# Fitting a nanobody to a TusA family sulfurtransferase

A tryptophan, the largest amino acid, juts from a helix of this target, a TusA family sulfurtransferase from Polymorphobacter. Around it lie small hydrophobic side chains and several arginines. The binder is a nanobody, which grips with three loops, CDR1 to CDR3.

Target sequence: MTGPTLIDARGLRCPWPVLRLARALRDGASVELLSDDPAAAGEVAAFAAGRGLKIIASESAAGSMRFVVGG

Starting nanobody: QVQLVETGGGLVQAGGSLRLSCAASGSTSSIELMGWFRQAPGKEREFVATISLIIGKLYYADSVKGRFTISRDNGKNMVYLQMHSLKPEDTAIYYCAAYDLEGDYDEDELDYWGQGTQVTVSS

Predicted complex (target, then binder):
Amino acid sequence: MTGPTLIDARGLRCPWPVLRLARALRDGASVELLSDDPAAAGEVAAFAAGRGLKIIASESAAGSMRFVVGG
Amino acid sequence: QVQLVETGGGLVQAGGSLRLSCAASGSTSSIELMGWFRQAPGKEREFVATISLIIGKLYYADSVKGRFTISRDNGKNMVYLQMHSLKPEDTAIYYCAAYDLEGDYDEDELDYWGQGTQVTVSS
């Protein structure tokens, strides 16, 4: 059993973080997403709600955000 | 596997309007973003407007906000760019492009591109 796929989307503007997240989740695995676009939290939340997925973890530190999405 | 075809380009006077259309055909069920980019002679291709199909949000370049409107036909794979208050600096080849969830997730590249349609704005 492997951990979540890591997608590093720091330096990318929306909608790119959520698009990369969506592509990585095609296989039903959980995904760890890193972003520094302040709009990303809202877009990840909208994406998860629309797909019936859970935000398993959500953390902020030093101008970066980390999300774990799956379920 | 997806084909994008642009129509609606042409020659228009400054201050005028044009409407571009992009038809997507083929295996389109996994397309999650569509939009418009443009390239003027001697310049790099630049973002104009996109619509995210995942979350239903519209994105515009600052240079076109308030003048251009992107929209979508819900029952068809059609995307439109309505252009108003056109300026000579809007002269470019306009490309439709699309992001497919079936692609590789490690790049910020659009997966499909149309052939382009010329927009020329004369003063």
């Amino acid at each position: 059993m492997t951990g979540p796929t890591l997608i590093d989307a720091r330096g990318l503007r929306c909608p790119w973080p959520v698009l990369r997240l969506a592509r990585a989740l095609r296989d039903g695995a959980s995904v760890e997403l890193l972003s520094d676009d302040p709009a990303a939290a809202g877009e990840v939340a909208a994406f998860a709600a629309g797909r019936g997925l859970k935000i398993i973890a959500s953390e902020s530190a030093a101008g970066s955000m980390r999300f774990v999405v799956g379920g | 596997q997806v084909q994008l075809v642009e129509t609606g380009g042409g020659l228009v006077q400054a201050g005028g309007s044009l409407r571009l259309s992009c038809a997507a055909s083929g295996s389109t069920s996994s397309i999650e973003l569509m939009g418009w980019f443009r390239q003027a002679p001697g310049k790099e291709r630049e973002f104009v407007a996109t619509i995210s199909l995942i979350i239903g949000k519209l994105y515009y370049a600052d240079s076109v906000k308030g003048r251009f409107t992107i929209s979508r036909d819900n029952g068809k794979n059609m995307v439109y760019l309505q252009m108003h208050s056109l300026k000579p600096e809007d002269t470019a080849i306009y490309y439709c492009a699309a992001y497919d969830l079936e692609g590789d997730y490690d790049e910020d590249e659009l997966d499909y591109w149309g052939q382009g349609t010329q927009v020329t704005v004369s003063s």

Every structure and outcome here comes from a predictive model, and no binding was measured. Numbering is sequential along each chain, with no antibody scheme applied. All swaps are in the nanobody, and each design is built on and compared with the running best.

## CDR3 and the arginines

The first design combines G103L and D108P in CDR3, and the model finds it about as likely to bind as the start. Pro108 rests on the target's Leu12 and Trp16, as the aspartate did. Leu103 keeps the glycine's backbone hydrogen bond to target Arg23 but loses the one to Arg26. Neither swap is kept.

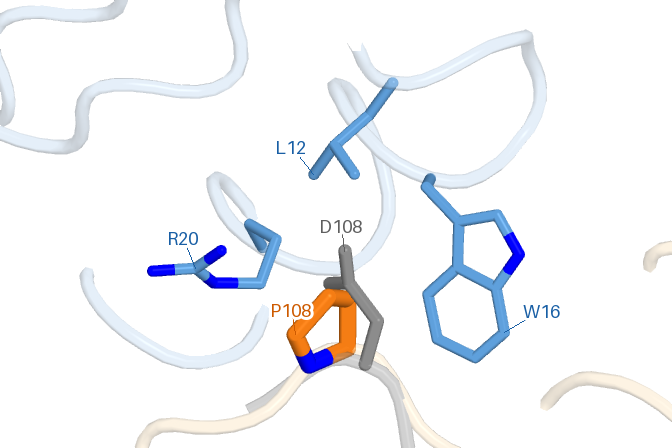
D108P beside target Leu12, Trp16 and Arg20, with the old side chain gray, the new one orange and target residues blue. In every panel, a dashed line is a polar contact in that particular model; a bond that most other predictions lack is treated as absent in the text.

L101I with E102S, also in CDR3, leaves the predicted chance of binding much the same. Leu101 lies against the target's Ala22 and Arg23, whereas isoleucine reaches only Arg23. Both positions give up backbone hydrogen bonds to target Arg26, which therefore seem dispensable. The start remains the running best.

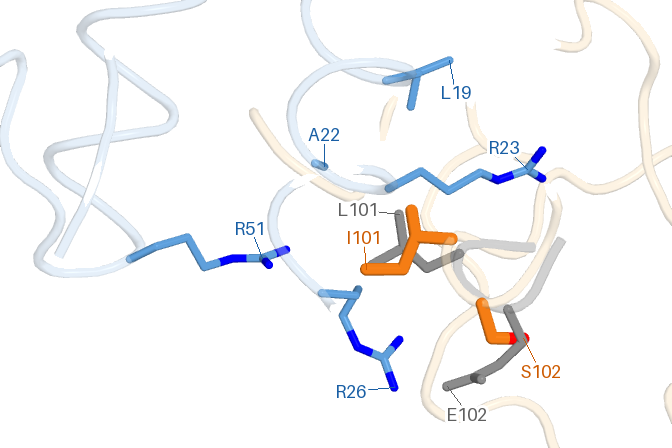
L101I and E102S near target Ala22, Arg23 and Arg26.

Pairing Y59I in CDR2 with D106E in CDR3 makes binding less likely, by the model. Tyr59 covers the target's Cys14 and Pro15 and hydrogen bonds to Glu43, while Asp106 only grazes Arg20. The new complex cannot be placed reliably, but losing the tyrosine's ring and hydroxyl is a plausible cause.

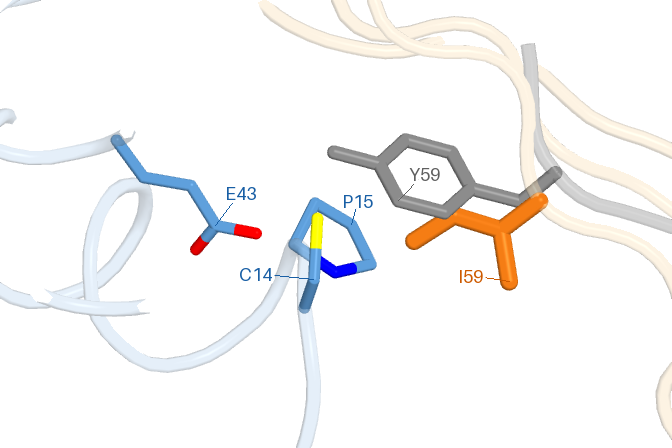
Y59I with target Cys14, Pro15 and Glu43.

D104Q and D106Q remove negative charge from CDR3 with little change in the modelled likelihood of binding. Gln104 retains a backbone hydrogen bond to target Arg23, and Gln106 gains one to Arg20. Such bonds need no acidic side chain, which may explain the tolerance. The start still stands.

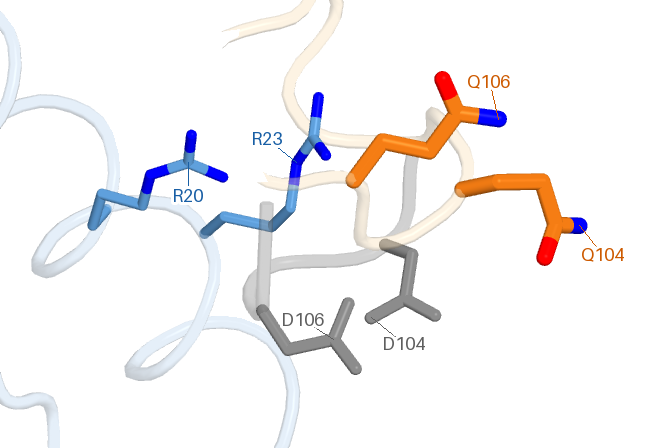
D106Q and D104Q by target Arg20 and Arg23, with the old binder laid onto the new pose.

## CDR2 and the hydrophobic patch

With S52L and I54L in CDR2 and L101I in CDR3, the nanobody is more likely to bind, by the model. Ser52 has no stable contact, but leucine reaches the target's Pro15 and Leu19. Ile54 touches Phe47, while Leu54 also covers Val18 and Ala22 and makes a backbone hydrogen bond to Arg51. Ile101 extends its packing to target Arg26.

Burying more nonpolar surface probably outweighs the loss of a salt bridge between binder Glu32 and target Arg51, though no swap is tested alone. All three enter the running best.

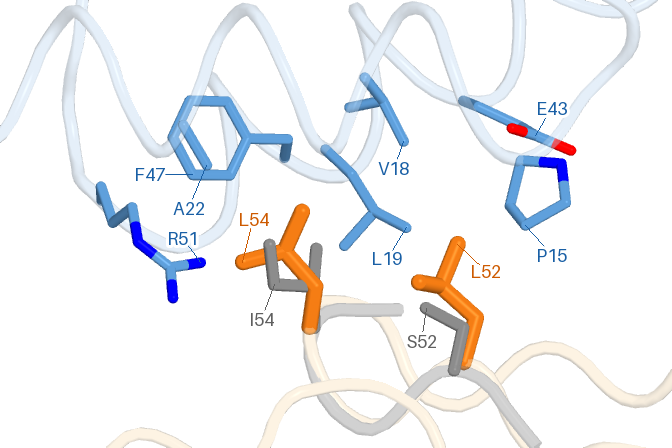
I54L and S52L among target Pro15, Val18, Leu19, Ala22, Phe47 and Arg51.

L52P and Y59W in CDR2, together with Y99D in CDR3, give a design the model rates far less likely to bind. No dependable pose emerges. Proline may distort the strand where Leu52 meets the target, and tryptophan lacks the hydroxyl that Tyr59 offers Glu43. Aspartate puts a charge where Tyr99 lies on the target's Trp16 and Leu19. Any of these could be responsible.

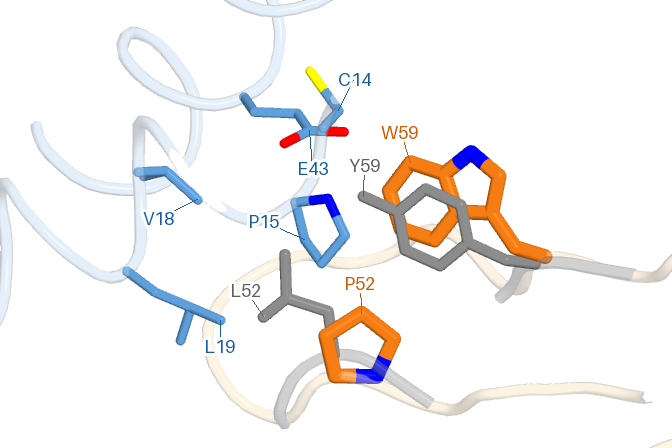
Y59W and L52P near target Pro15, Leu19 and Glu43, with the variant laid onto the earlier pose.

After L54E and Y59L in CDR2, predicted binding becomes far less likely. The arrangement is again uncertain. Glutamate would bring a charge, which is costly to bury, to the target's Val18, Ala22 and Phe47, and Leu59 has no side-chain group to hydrogen bond with Glu43.

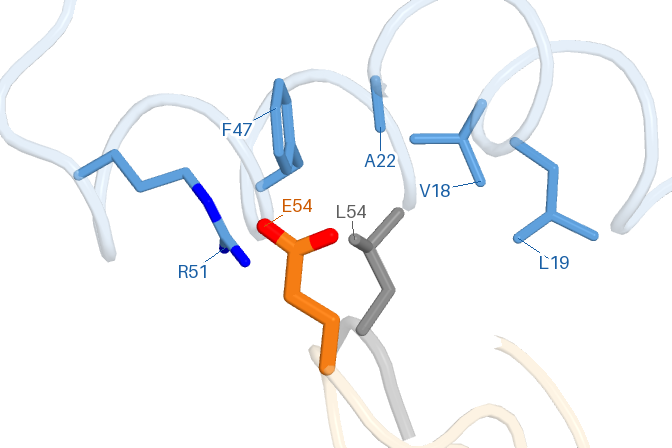
L54E facing target Val18, Ala22 and Phe47, with the variant laid onto the earlier pose.

## Around Trp16 and the charged rim

D104L and D108P in CDR3 make the nanobody more likely to bind, according to the model. In the running best, Asp108 only brushes the target's Leu12 and Trp16. Proline settles against both, and its nonpolar ring suits an aromatic neighbor. Leu104 just reaches target Arg23, where the aspartate had no lasting contact.

Both swaps carry forward. D108P brought no gain alongside G103L, so its value may depend on context.

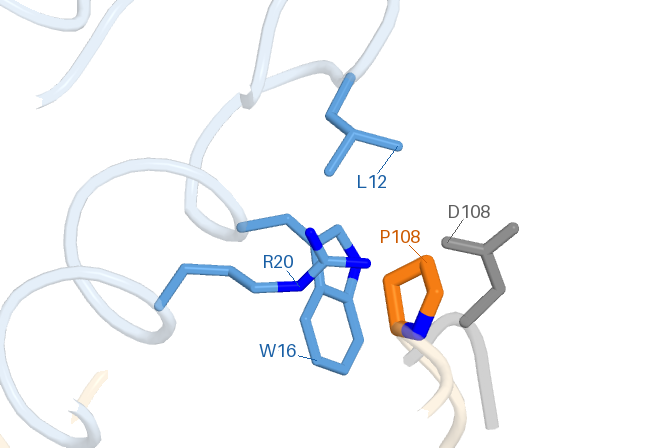
D108P with target Leu12, Trp16 and Arg20.

The model judges K57F in CDR2 with I101G in CDR3 far less likely to bind. It finds no trustworthy pose, so the old contacts are the only guide. Phenylalanine cannot replace the salt bridge from Lys57 to target Glu43, and glycine removes the side chain lying along the target's Ala22, Arg23 and Arg26.

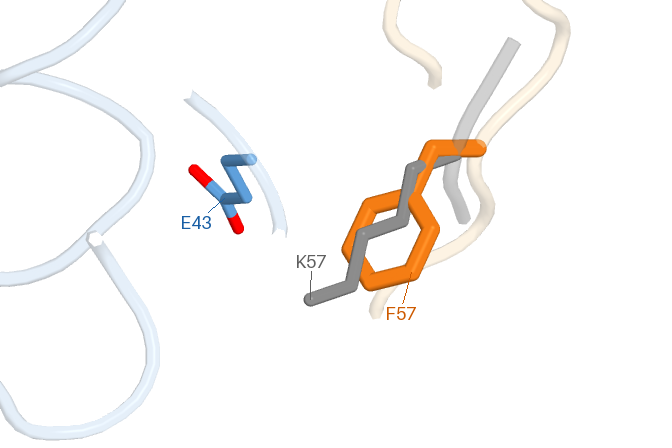
K57F opposite target Glu43, with the variant laid onto the earlier pose.

E32K in CDR1 plus E102D in CDR3 sharply lowers the predicted likelihood of binding. Asp102 preserves the glutamate's salt bridge to target Arg26. Glu32 hardly touches the target, but lysine there brings a positive charge close to Arg51. Repulsion is the likelier explanation, and it shows why a lightly engaged position can still matter.

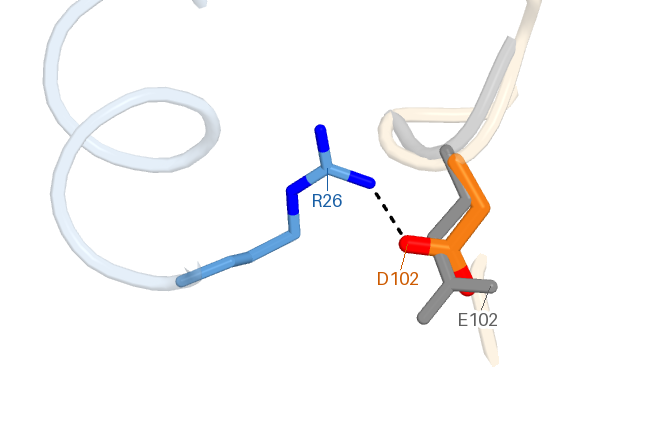
E102D beside target Arg26.

The CDR3 pair E102S and L110Y is more likely to bind, by the model. Leu110 only skims the target's Trp16, whereas tyrosine lays its broad aromatic ring against it. Ser102 gives up the salt bridge to target Arg26, while neighboring Ile101 gains a backbone hydrogen bond to Arg23. The added packing may account for the gain, although the swaps are not separated. Both join the running best.

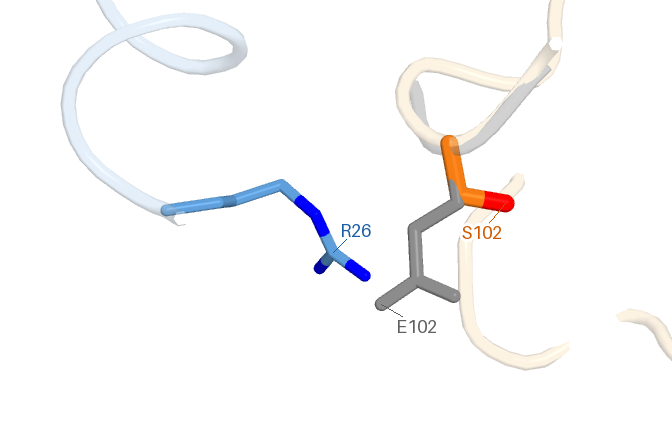
E102S beside target Arg26.

## The central contacts of the loops

Y59W in CDR2 and D106E in CDR3 together reduce the modelled chance of binding. Trp59 covers the target's Cys14 and Pro15 but loses the hydrogen bond to Glu43. Asp106 now forms a salt bridge with target Arg20, and the longer glutamate trades it for a backbone hydrogen bond. Packing survives at both positions, suggesting that the lost polar pairings matter.

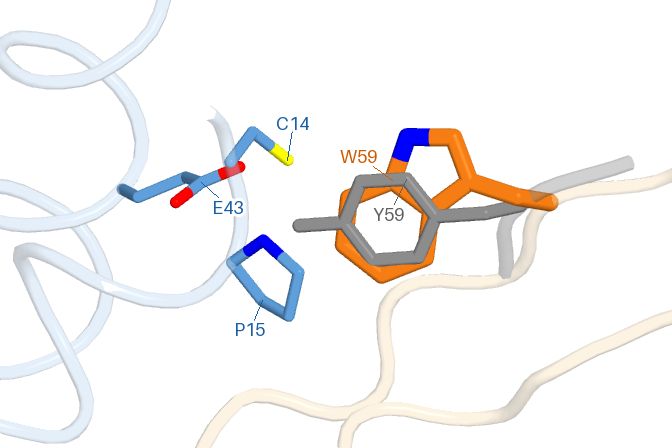
Y59W with target Cys14, Pro15 and Glu43.

Combining L33A in CDR1 with L52F in CDR2 leaves the nanobody far less likely to bind in the prediction. Leu33 spans the target's Pro15, Trp16 and Leu19, while alanine scarcely reaches Leu19. The pose shifts: Phe52 meets target Val18, Leu19 and Phe47, and Leu54 loses its packing on Val18, Ala22 and Phe47. Shrinking one leucine and enlarging the other appears to spoil the fit.

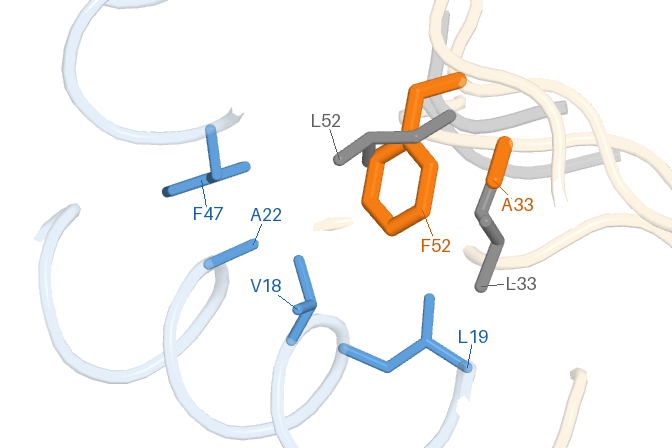
L52F and L33A near target Val18, Leu19, Ala22 and Phe47, with the old binder laid onto the new pose.

For Y59V in CDR2 with Y99S in CDR3, the model finds binding far less likely. Its pose is too uncertain to interpret. Valine cannot supply the hydrogen bond from Tyr59 to target Glu43, and serine is probably too small to cover Trp16 and Leu19.

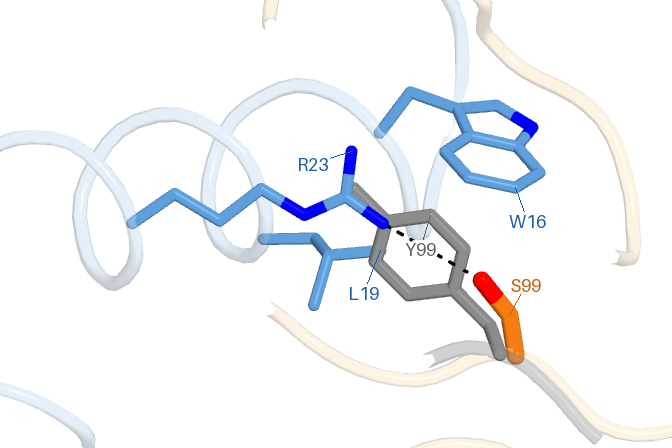
Y99S by target Trp16, Leu19 and Arg23.

Y99N and S102G, both in CDR3, also yield a design far less likely to bind, by the model. Asn99 still touches target Trp16 and hydrogen bonds to Arg23, but leaves Leu19. Gly102 stays as peripheral as the serine. New hydrogen bonds elsewhere in the loop apparently fail to make up for lost packing.

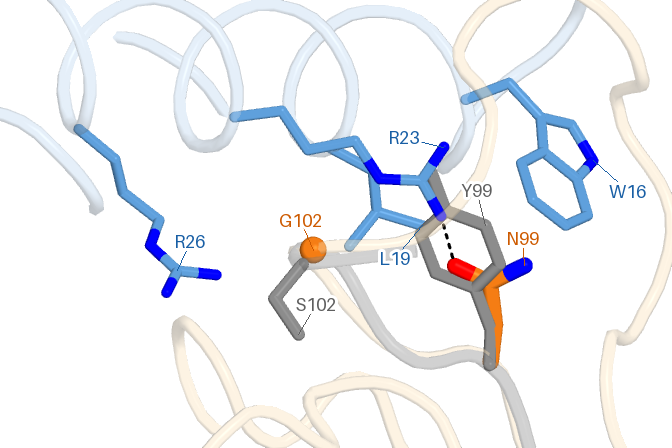
Y99N and S102G near target Trp16, Leu19, Arg23 and Arg26.

With Y99P and D106S in CDR3, binding is predicted to be less likely. Pro99 keeps contact with target Trp16 but not Leu19. Ser106 replaces the aspartate's packing and salt bridge at target Arg20 with a backbone hydrogen bond. Either loss could contribute.

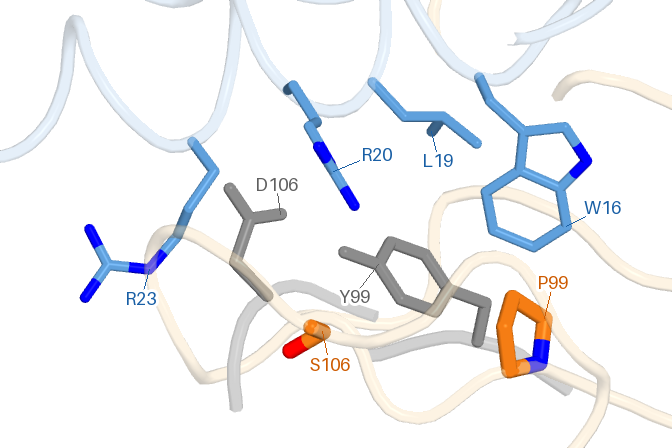
Y99P and D106S with target Trp16, Leu19, Arg20 and Arg23.

## What this target wants

The best design carries S52L, I54L, L101I, E102S, D104L, D108P and L110Y. The model rates it far more likely to bind than the start, with moderate confidence in the interface.

Final nanobody: QVQLVETGGGLVQAGGSLRLSCAASGSTSSIELMGWFRQAPGKEREFVATILLLIGKLYYADSVKGRFTISRDNGKNMVYLQMHSLKPEDTAIYYCAAYDISGLYDEPEYDYWGQGTQVTVSS

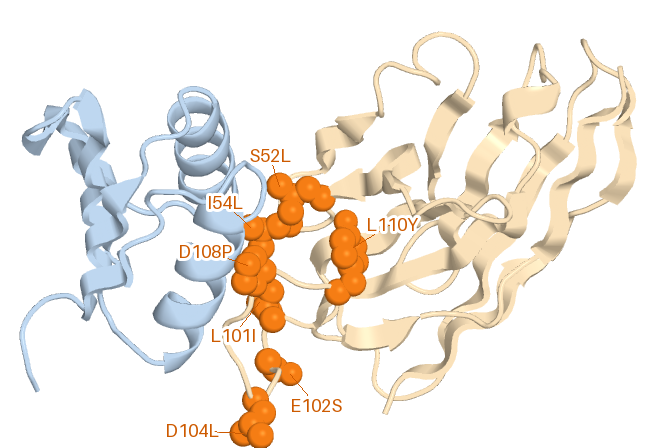
The whole final complex, with the target pale blue, the nanobody pale orange and side chains that differ from the start as orange spheres.

The predictions favor close hydrophobic cover. Binder leucines at 33, 52 and 54, with Ile55, spread over the target's Pro15, Val18, Leu19, Ala22 and Phe47. The rings of binder Tyr99, Pro108 and Tyr110 gather around target Trp16.

Selected polar contacts complete the fit. Binder Lys57 and Tyr59 engage target Glu43, Asp106 pairs with Arg20, and the CDR3 backbone holds Arg23, with Ile101 lying on Arg26. Acidic side chains at binder positions 102, 104 and 108 appear unnecessary.

Because swaps always came in groups, the cautions are inferences. The predictions argue against replacing binder Tyr59 or Tyr99, removing Lys57 or the side chain at 101, shrinking Leu33, placing proline or phenylalanine at 52, burying a charge at 54, or bringing a positive charge near target Arg51.